The starting design is a 94-residue helical minibinder that sits mainly against the helices of its target, a DUF309 domain-containing protein from Rhodobacterales. All structures and outcomes here are computed predictions, plausible but untested by experiment.

Target: MVALPSYAYVPGQMPRHPEGRFDDLRMTVRPDMTAEQLCATPAFQAGLVFLDHGFFWEAHEVLEPVWLALPDGPDRIMVQALIQLANARLKQRMARPRAVLRLCRIVEAHLQACEGRGMVMGQSPAAVRAAVDALQAEIRGDAGDVSNCAI

Starting design: DELSFIQEPGEKFSPKYLEEAKKAADELVKLKDPEEQAIVVRRHLLEFGGEKDMRSFAKNLVEEIKKRLGDPKQKRKRQRIIDLIIIAFDLLSD

This is the structural model for those sequences.
């Protein structure tokens, strides 16, 4: 079981994590790893757990080295989509609904490049799209209040 | 297409920070190591205290990268640096 951070960082709402806090996870990635090896790294596995448990800034931090090391192709595109989904969720917590919707559009575009390939980095493109749809629905639900919302 | 990732609906293009963007682009295109490129991108973005200024710099930086890495055989390096700028901007912008 991957240990969760003691808090989920949201810019402007709390102190940043100490410098190097996630280096032990990030350093599990080496530049010559294959996509299969990268998929198995503690960095990638922690990134998935963090994303699933609401640690969006932290997911970005540990997924980034995986993304940087991946060769061009659907595997790299899927990890970029996961990073940008994490960023979209982070913007939701920052009350930036226009940024959330913009990022969701970007993630959808990445997922199109992964279509027809089954599992990519152990992820179903359809399941990630469902997560994007859920986020968009949450934004539209919040905007359904009687207030004048600038989405 | 790359500009759509940064631009808010209705936002005007700003030519601000063009000289800063040129310096950052010169530095970035000399690097081969993607981890060093990521560090440099974040360093430059963090010099801007507000999202509007950071976005203006980031948009100019993307354009300066496209100018310097315009050769078709540089497409991989160009796209990878542009993607770094996008992802870092999305993380760091308030």
């Amino acid at each position: 079981m991957v240990a969760l951070p003691s808090y989920a960082y949201v810019p402007g709402q709390m102190p940043r994590h100490p410098e190097g806090r996630f280096d032990d996870l990030r350093m599990t990635v080496r530049p010559d790893m294959t996509a299969e090896q990268l998929c198995a790294t503690p960095a990638f596995q922690a990134g998935l757990v963090f994303l699933d448990h609401g640690f969006f800034w932290e997911a970005h931090e540990v997924l980034e080295p995986v993304w940087l090391a991946l060769p061009d192709g659907p595997d790299r595109i899927m990890v970029q989509a996961l990073i940008q989904l994490a960023n979209a969720r982070l913007k939701q917590r920052m009350a930036r609904p226009r940024a959330v919707l913009r990022l969701c559009r970007i993630v959808e575009a990445h997922l199109q490049a992964c279509e027809g390939r089954g599992m990519v980095m152990g992820q179903s493109p359809a399941a990630v799209r469902a997560a994007v749809d859920a986020l968009q629905a949450e934004i539209r639900g919040d905007a359904g209040d009687v207030s004048n919302c600038a989405i | 297409d790359e500009l759509s990732f940064i631009q808010e609906p209705g936002e005007k293009f700003s030519p601000k920070y063009l000289e800063e963007a040129k310096k950052a682009a010169d530095e970035l295109v000399k690097l081969k190591d993607p981890e060093e490129q990521a560090i440099v991108v974040r360093r430059h973005l963090l010099e801007f205290g507000g999202e509007k200024d950071m976005r203006s710099f980031a948009k100019n930086l993307v354009e300066e990268i496209k100018k310097r890495l315009g050769d078709p055989k540089q497409k991989r390096k160009r796209q990878r640096i542009i993607d770094l700028i996008i992802i870092a901007f999305d993380l760091l912008s308030d």

The binder's fifth helix supplies most contacts, laying Asp83, Leu84 and Ile87 against target Trp67, and Leu91 against target Trp57 and His60. Salt bridges surround this patch. Each design below edits the template, meaning the best design so far.

## Design 1: D83L

Q: Binder Asp83 rests against target Trp67. Does the D83L variant retain less affinity than the template?

A: Yes, it is predicted to retain far less. No reliable pose emerges. A negative charge may suit this spot near target Arg76.

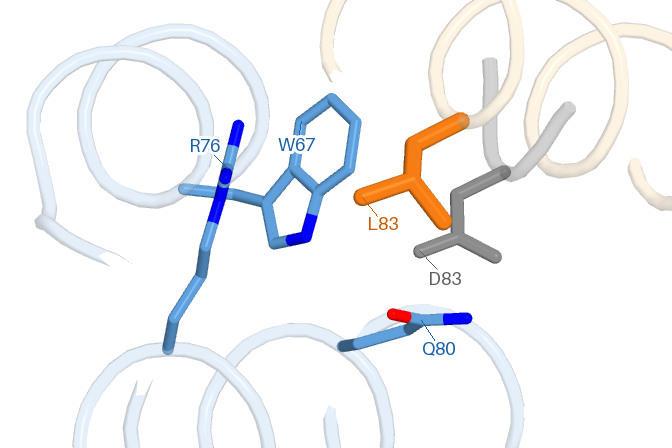
D83L beside target Trp67, Arg76 and Gln80, with the old side chain gray, the new one orange and target residues blue. Only one of the repeated predictions is pictured each time, with dashes for its possible hydrogen bonds; the discussion ignores those that don't recur across predictions.

## Design 2: D83T+L91Y

Q: Binder Asp83 touches target Trp67, and binder Leu91 touches target Trp57 and His60. Would binding be better or worse after D83T+L91Y?

A: Far worse, the model predicts. Threonine keeps the Trp67 contact, while tyrosine hydrogen-bonds to target Trp57 and Glu61. Binder Arg80 loses its salt bridge to target Asp72, which may contribute, but neither edit can be singled out.

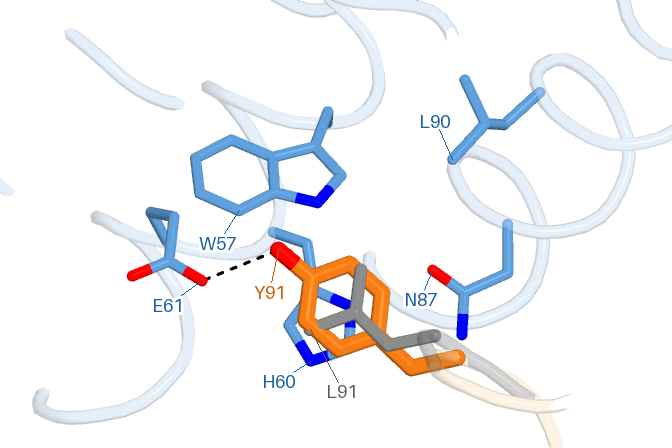
L91Y with target Trp57, His60, Glu61 and Asn87.

## Design 3: R76H

Q: Binder Arg76 forms a salt bridge with target Asp72. Is R76H an upgrade for binding?

A: No, it's a predicted sideways move. Histidine hydrogen-bonds to the same aspartate, apparently an adequate substitute.

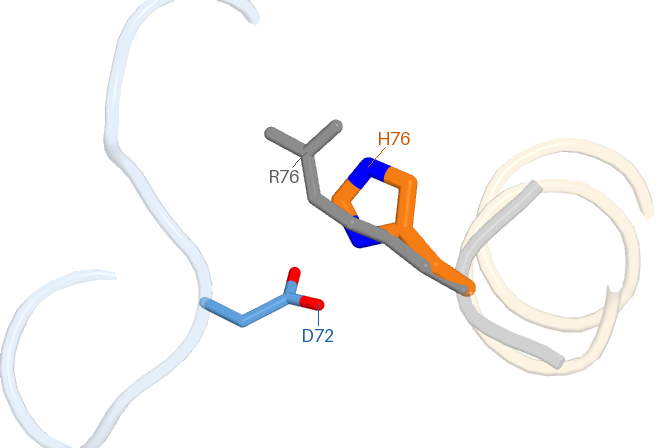
R76H beside target Asp72.

## Design 4: R76Y+L91N

Q: Binder Arg76 pairs with target Asp72, and binder Leu91 lies against target Trp57 and His60. Does the R76Y+L91N variant retain less affinity?

A: Yes, far less is expected, and its placement is uncertain. Small, polar asparagine may cover the aromatic rings poorly, though either edit could be responsible.

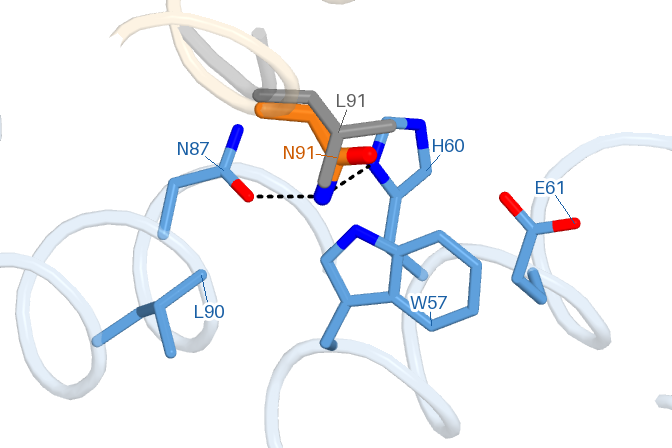
L91N with target Trp57, His60 and Leu90.

## Design 5: R76H+L84Y

Q: Binder Arg76 meets target Asp72, while binder Leu84 touches target Trp67 and Leu68. Would binding be better or worse after R76H+L84Y?

A: Worse, by prediction. Histidine again bonds to target Asp72. Tyrosine hydrogen-bonds to target Glu64 but leaves Leu68. Since R76H alone is neutral, a poorer fit of the tyrosine is the likely cause.

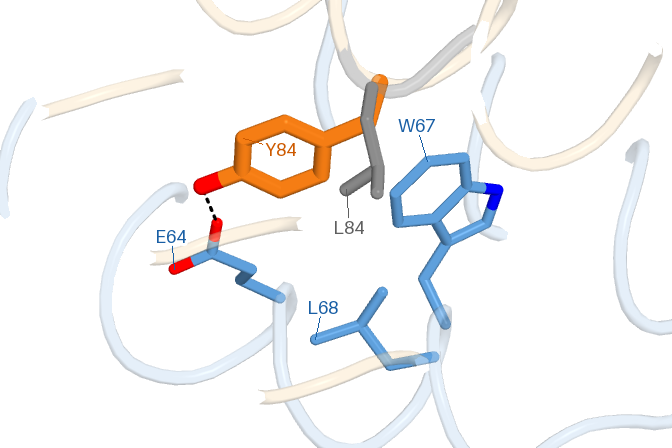
L84Y with target Glu64, Trp67 and Leu68.

## Design 6: L84Q+I87N

Q: Binder Leu84 contacts target Trp67 and Leu68, and binder Ile87 contacts target Trp67, Gln80 and Gln84. Is L84Q+I87N an upgrade?

A: No, it's a large predicted downgrade, with no dependable pose. Two polar amides probably cannot replace the hydrophobic cover on target Trp67.

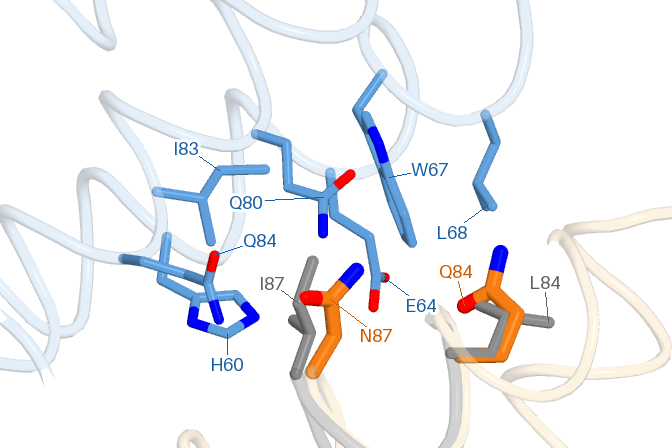
L84Q+I87N laid onto the template's pose, with target Trp67, Leu68, Gln80 and Gln84.

## Design 7: F5Y

Q: Binder Phe5 has a backbone hydrogen bond with target Arg102. Does the F5Y variant retain less affinity?

A: No, its computed affinity is about the same. Tyrosine keeps that bond and reaches target Ile106, while binder Arg76 loses its packing against target Asp72. The hydroxyl seems to add little.

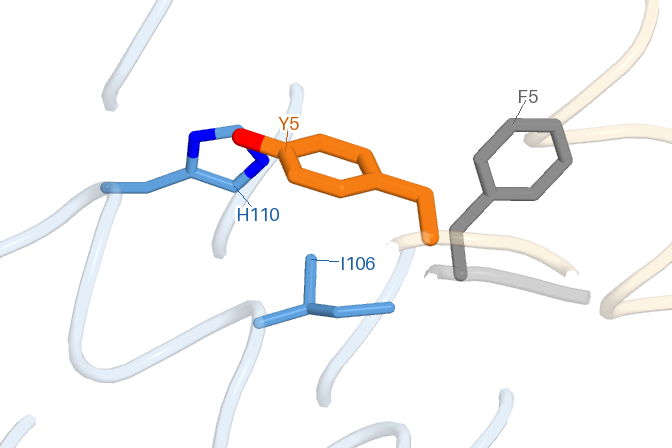
F5Y near target Ile106 and His110.

## Design 8: R42P

Q: Binder Arg42, in the third helix, forms salt bridges with target Glu61 and Glu64. Would binding be better or worse after R42P?

A: Far worse in the model, which finds no convincing pose. Proline removes the positive charge and may also distort the helix.

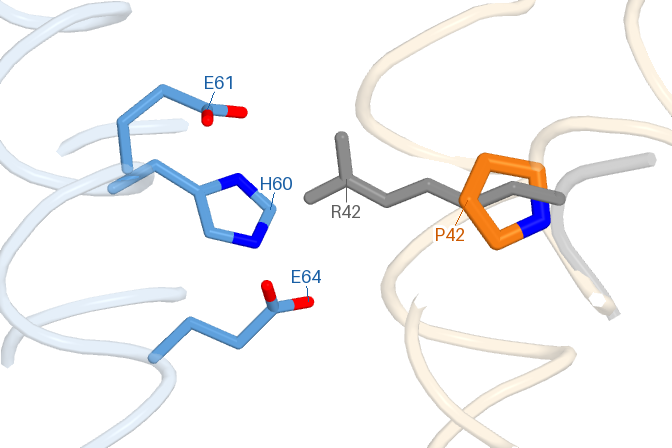
R42P with target His60, Glu61 and Glu64.

## Design 9: E35M+D83V

Q: Binder Glu35, in the third helix, grazes target Leu68, and binder Asp83 touches target Trp67. Is E35M+D83V an upgrade?

A: No, it's modelled as a large downgrade. Methionine reaches target Pro65 and valine still touches Trp67, so contacts don't explain the drop. Losing the aspartate's charge is a possible cause, shared with designs 1 and 2.

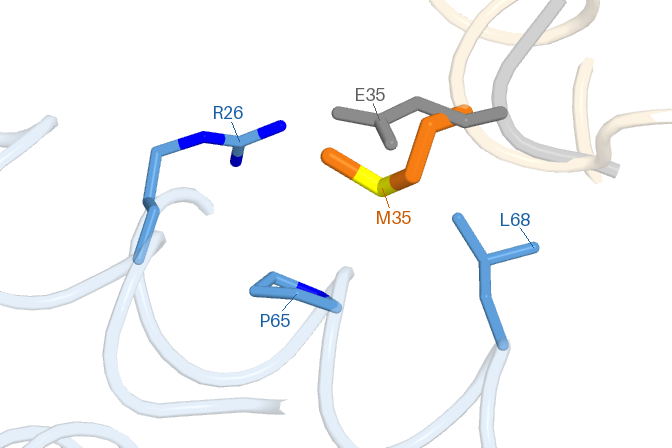
E35M near target Arg26, Pro65 and Leu68.

## Design 10: F5Q+D94Q

Q: Binder Phe5 and the terminal Asp94 have backbone hydrogen bonds with target Arg102 and Arg96, respectively. Does the F5Q+D94Q variant retain less affinity?

A: No, it is predicted to hold more and becomes the template. Both bonds persist. Binder Gln5 reaches target Ile106, binder Gln94 lies against target Pro11 and Met94, and binder Asp90 gains a hydrogen bond to target Gln84. The added packing may help, though neither edit is tested alone.

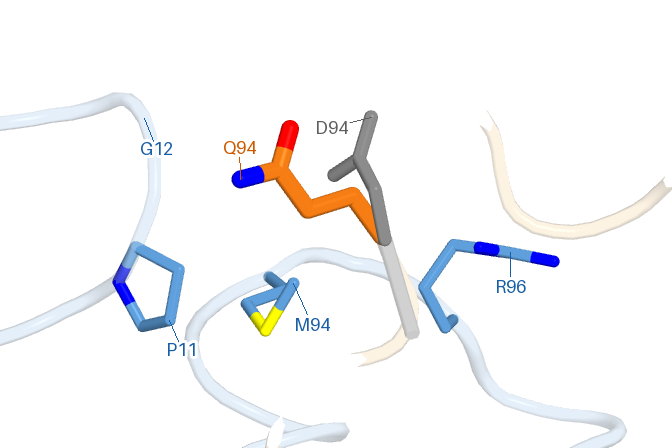
D94Q with target Pro11, Gly12, Met94 and Arg96.

## Design 11: L84F+S93A

Q: Binder Leu84 touches target Trp67 and Leu68, and binder Ser93, in the tail, hydrogen-bonds to target Lys91. Would binding be better or worse after L84F+S93A?

A: Worse, the prediction says. Phenylalanine adds contact with target Glu64, but alanine keeps only the backbone bond to Lys91, and packing against target Ile83 and Met94 disappears. Either the bulkier ring or the missing hydroxyl could be responsible.

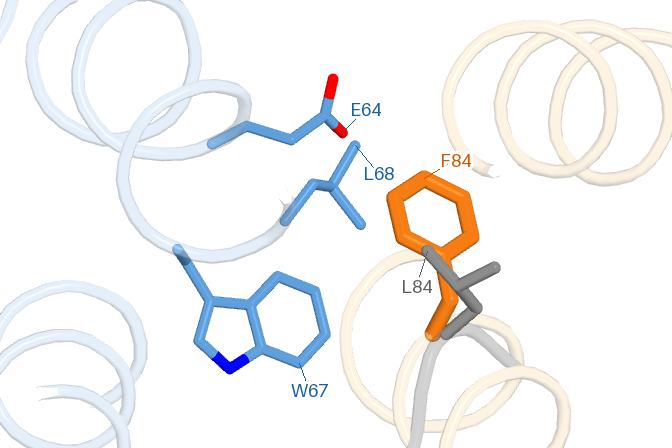
L84F with target Glu64, Trp67 and Leu68.

## Design 12: D90N

Q: Binder Asp90, in the fifth helix, forms a salt bridge with target Arg102 and contacts target Gln84, Asn87, Lys91 and Leu103. Is D90N an upgrade?

A: Yes, it's a predicted upgrade and is carried forward. Asparagine hydrogen-bonds to target Arg102 and keeps the other contacts except Gln84. Binder Glu8 regains a salt bridge to that arginine, and binder Ile87 adds a backbone bond with target Asn87. A neutral amide may sit more comfortably against hydrophobic target Leu103.

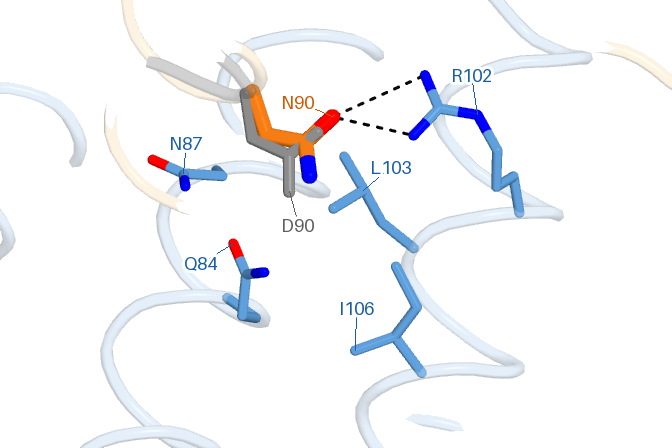
D90N with target Gln84, Asn87, Arg102 and Leu103.

## Design 13: Q5K

Q: Binder Gln5 touches target Ile106 and has a backbone bond with target Arg102. Does the Q5K variant retain less affinity?

A: No, it is expected to retain about the same, so glutamine stays. Lysine preserves both contacts, suggesting that this first-helix position tolerates varied side chains.

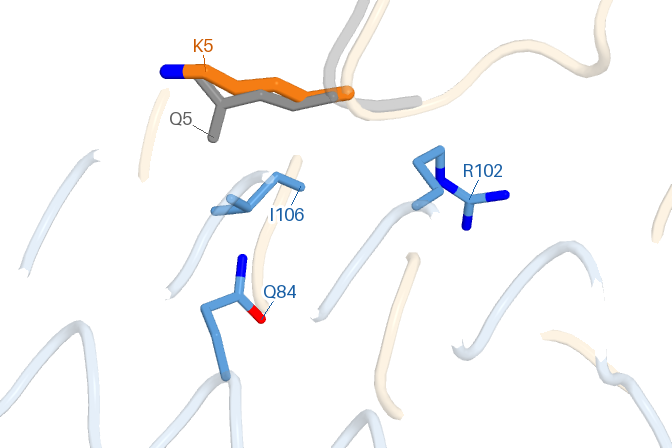
Q5K near target Gln84, Arg102 and Ile106.

## Design 14: F89Y+N90D

Q: Binder Phe89 only brushes target Arg102, while binder Asn90 hydrogen-bonds to it. Would binding be better or worse after F89Y+N90D?

A: Worse, as computed. Tyrosine makes no lasting target contact. Aspartate restores its salt bridge to target Arg102, and binder Glu8 switches to target Arg98. Reversing D90N probably explains the loss, perhaps because the two acids compete, though F89Y may contribute.

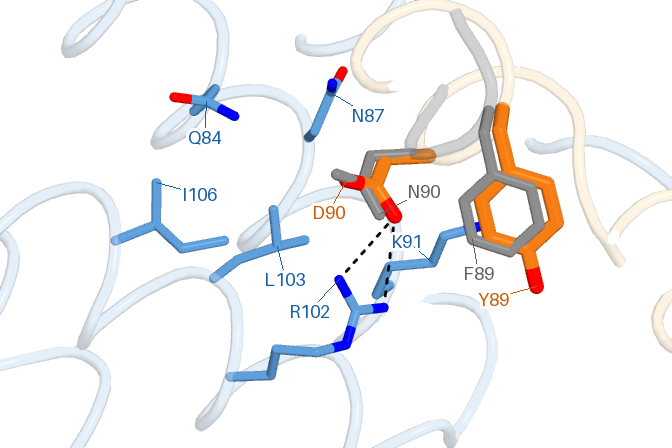
F89Y+N90D with target Asn87, Lys91, Arg102 and Leu103.

## Design 15: L84W

Q: In this template, binder Leu84 rests on target Trp67. Is L84W an upgrade?

A: No, it's a large computed downgrade. Tryptophan touches target Glu64 and Trp67, but binder Pro34 loses target Leu68. The large ring may push the neighbouring surfaces apart.

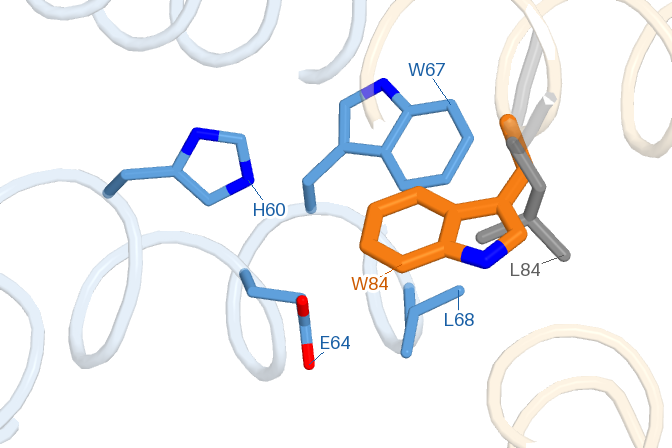
L84W with target His60, Glu64, Trp67 and Leu68.

## Design 16: L84D

Q: Binder Leu84 lies against target Trp67. Does the L84D variant retain less affinity?

A: Yes, its predicted affinity is far lower. Aspartate still touches the ring, but binder Pro34 loses target Leu68, and binder Ile87 loses target Gln84 and Asn87. A short, charged side chain probably fits this hydrophobic patch poorly.

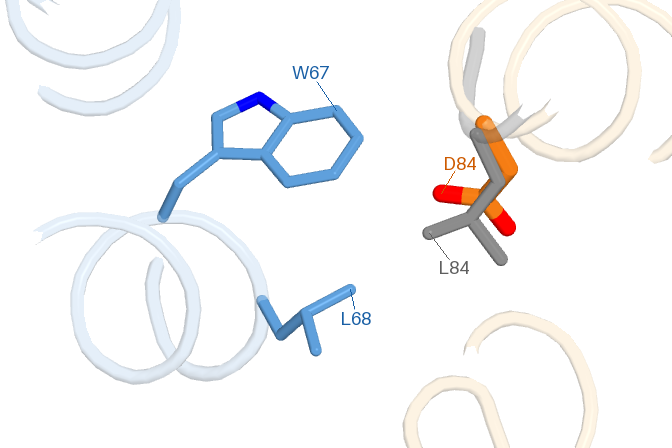
L84D beside target Trp67 and Leu68.

## What the target wants

The best overall is design 12, carrying F5Q+D90N+D94Q, which is predicted to bind far better than the start.

Final design: DELSQIQEPGEKFSPKYLEEAKKAADELVKLKDPEEQAIVVRRHLLEFGGEKDMRSFAKNLVEEIKKRLGDPKQKRKRQRIIDLIIIAFNLLSQ

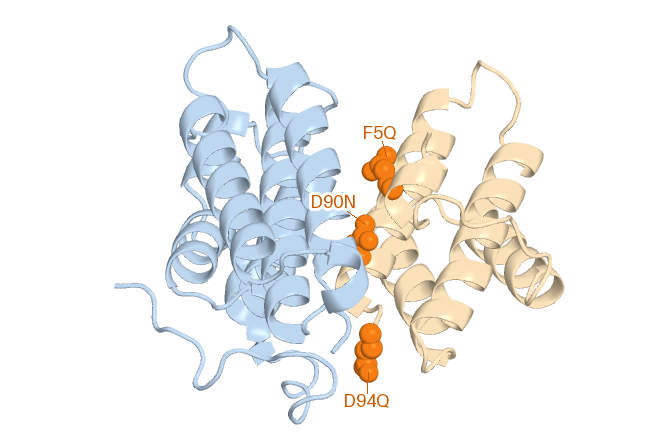
The final complex, with the target pale blue, the binder pale orange and the side chains changed by F5Q+D90N+D94Q as orange spheres.

The predictions favor medium-sized aliphatic side chains at the centre of the interface: binder Leu84 and Ile87 on target Trp67, and binder Leu91 on target Trp57 and His60. The evidence is strongest at binder position 84, where every design with an aromatic or polar replacement fares worse. Positions 87 and 91 change only alongside other edits.

Around this centre, they favor keeping binder Arg42 opposite target Glu61 and Glu64, and binder Asp83 beside target Trp67. Neutral asparagine is preferred to aspartate at binder position 90, and glutamines at 5 and 94 help as a pair. Position 5 also accepts other side chains, and position 76 accepts histidine.

The models argue against proline at binder position 42, uncharged replacements at 83, and extra bulk or an acid at 84. An added hydrogen bond or salt bridge is not enough by itself to improve predicted binding.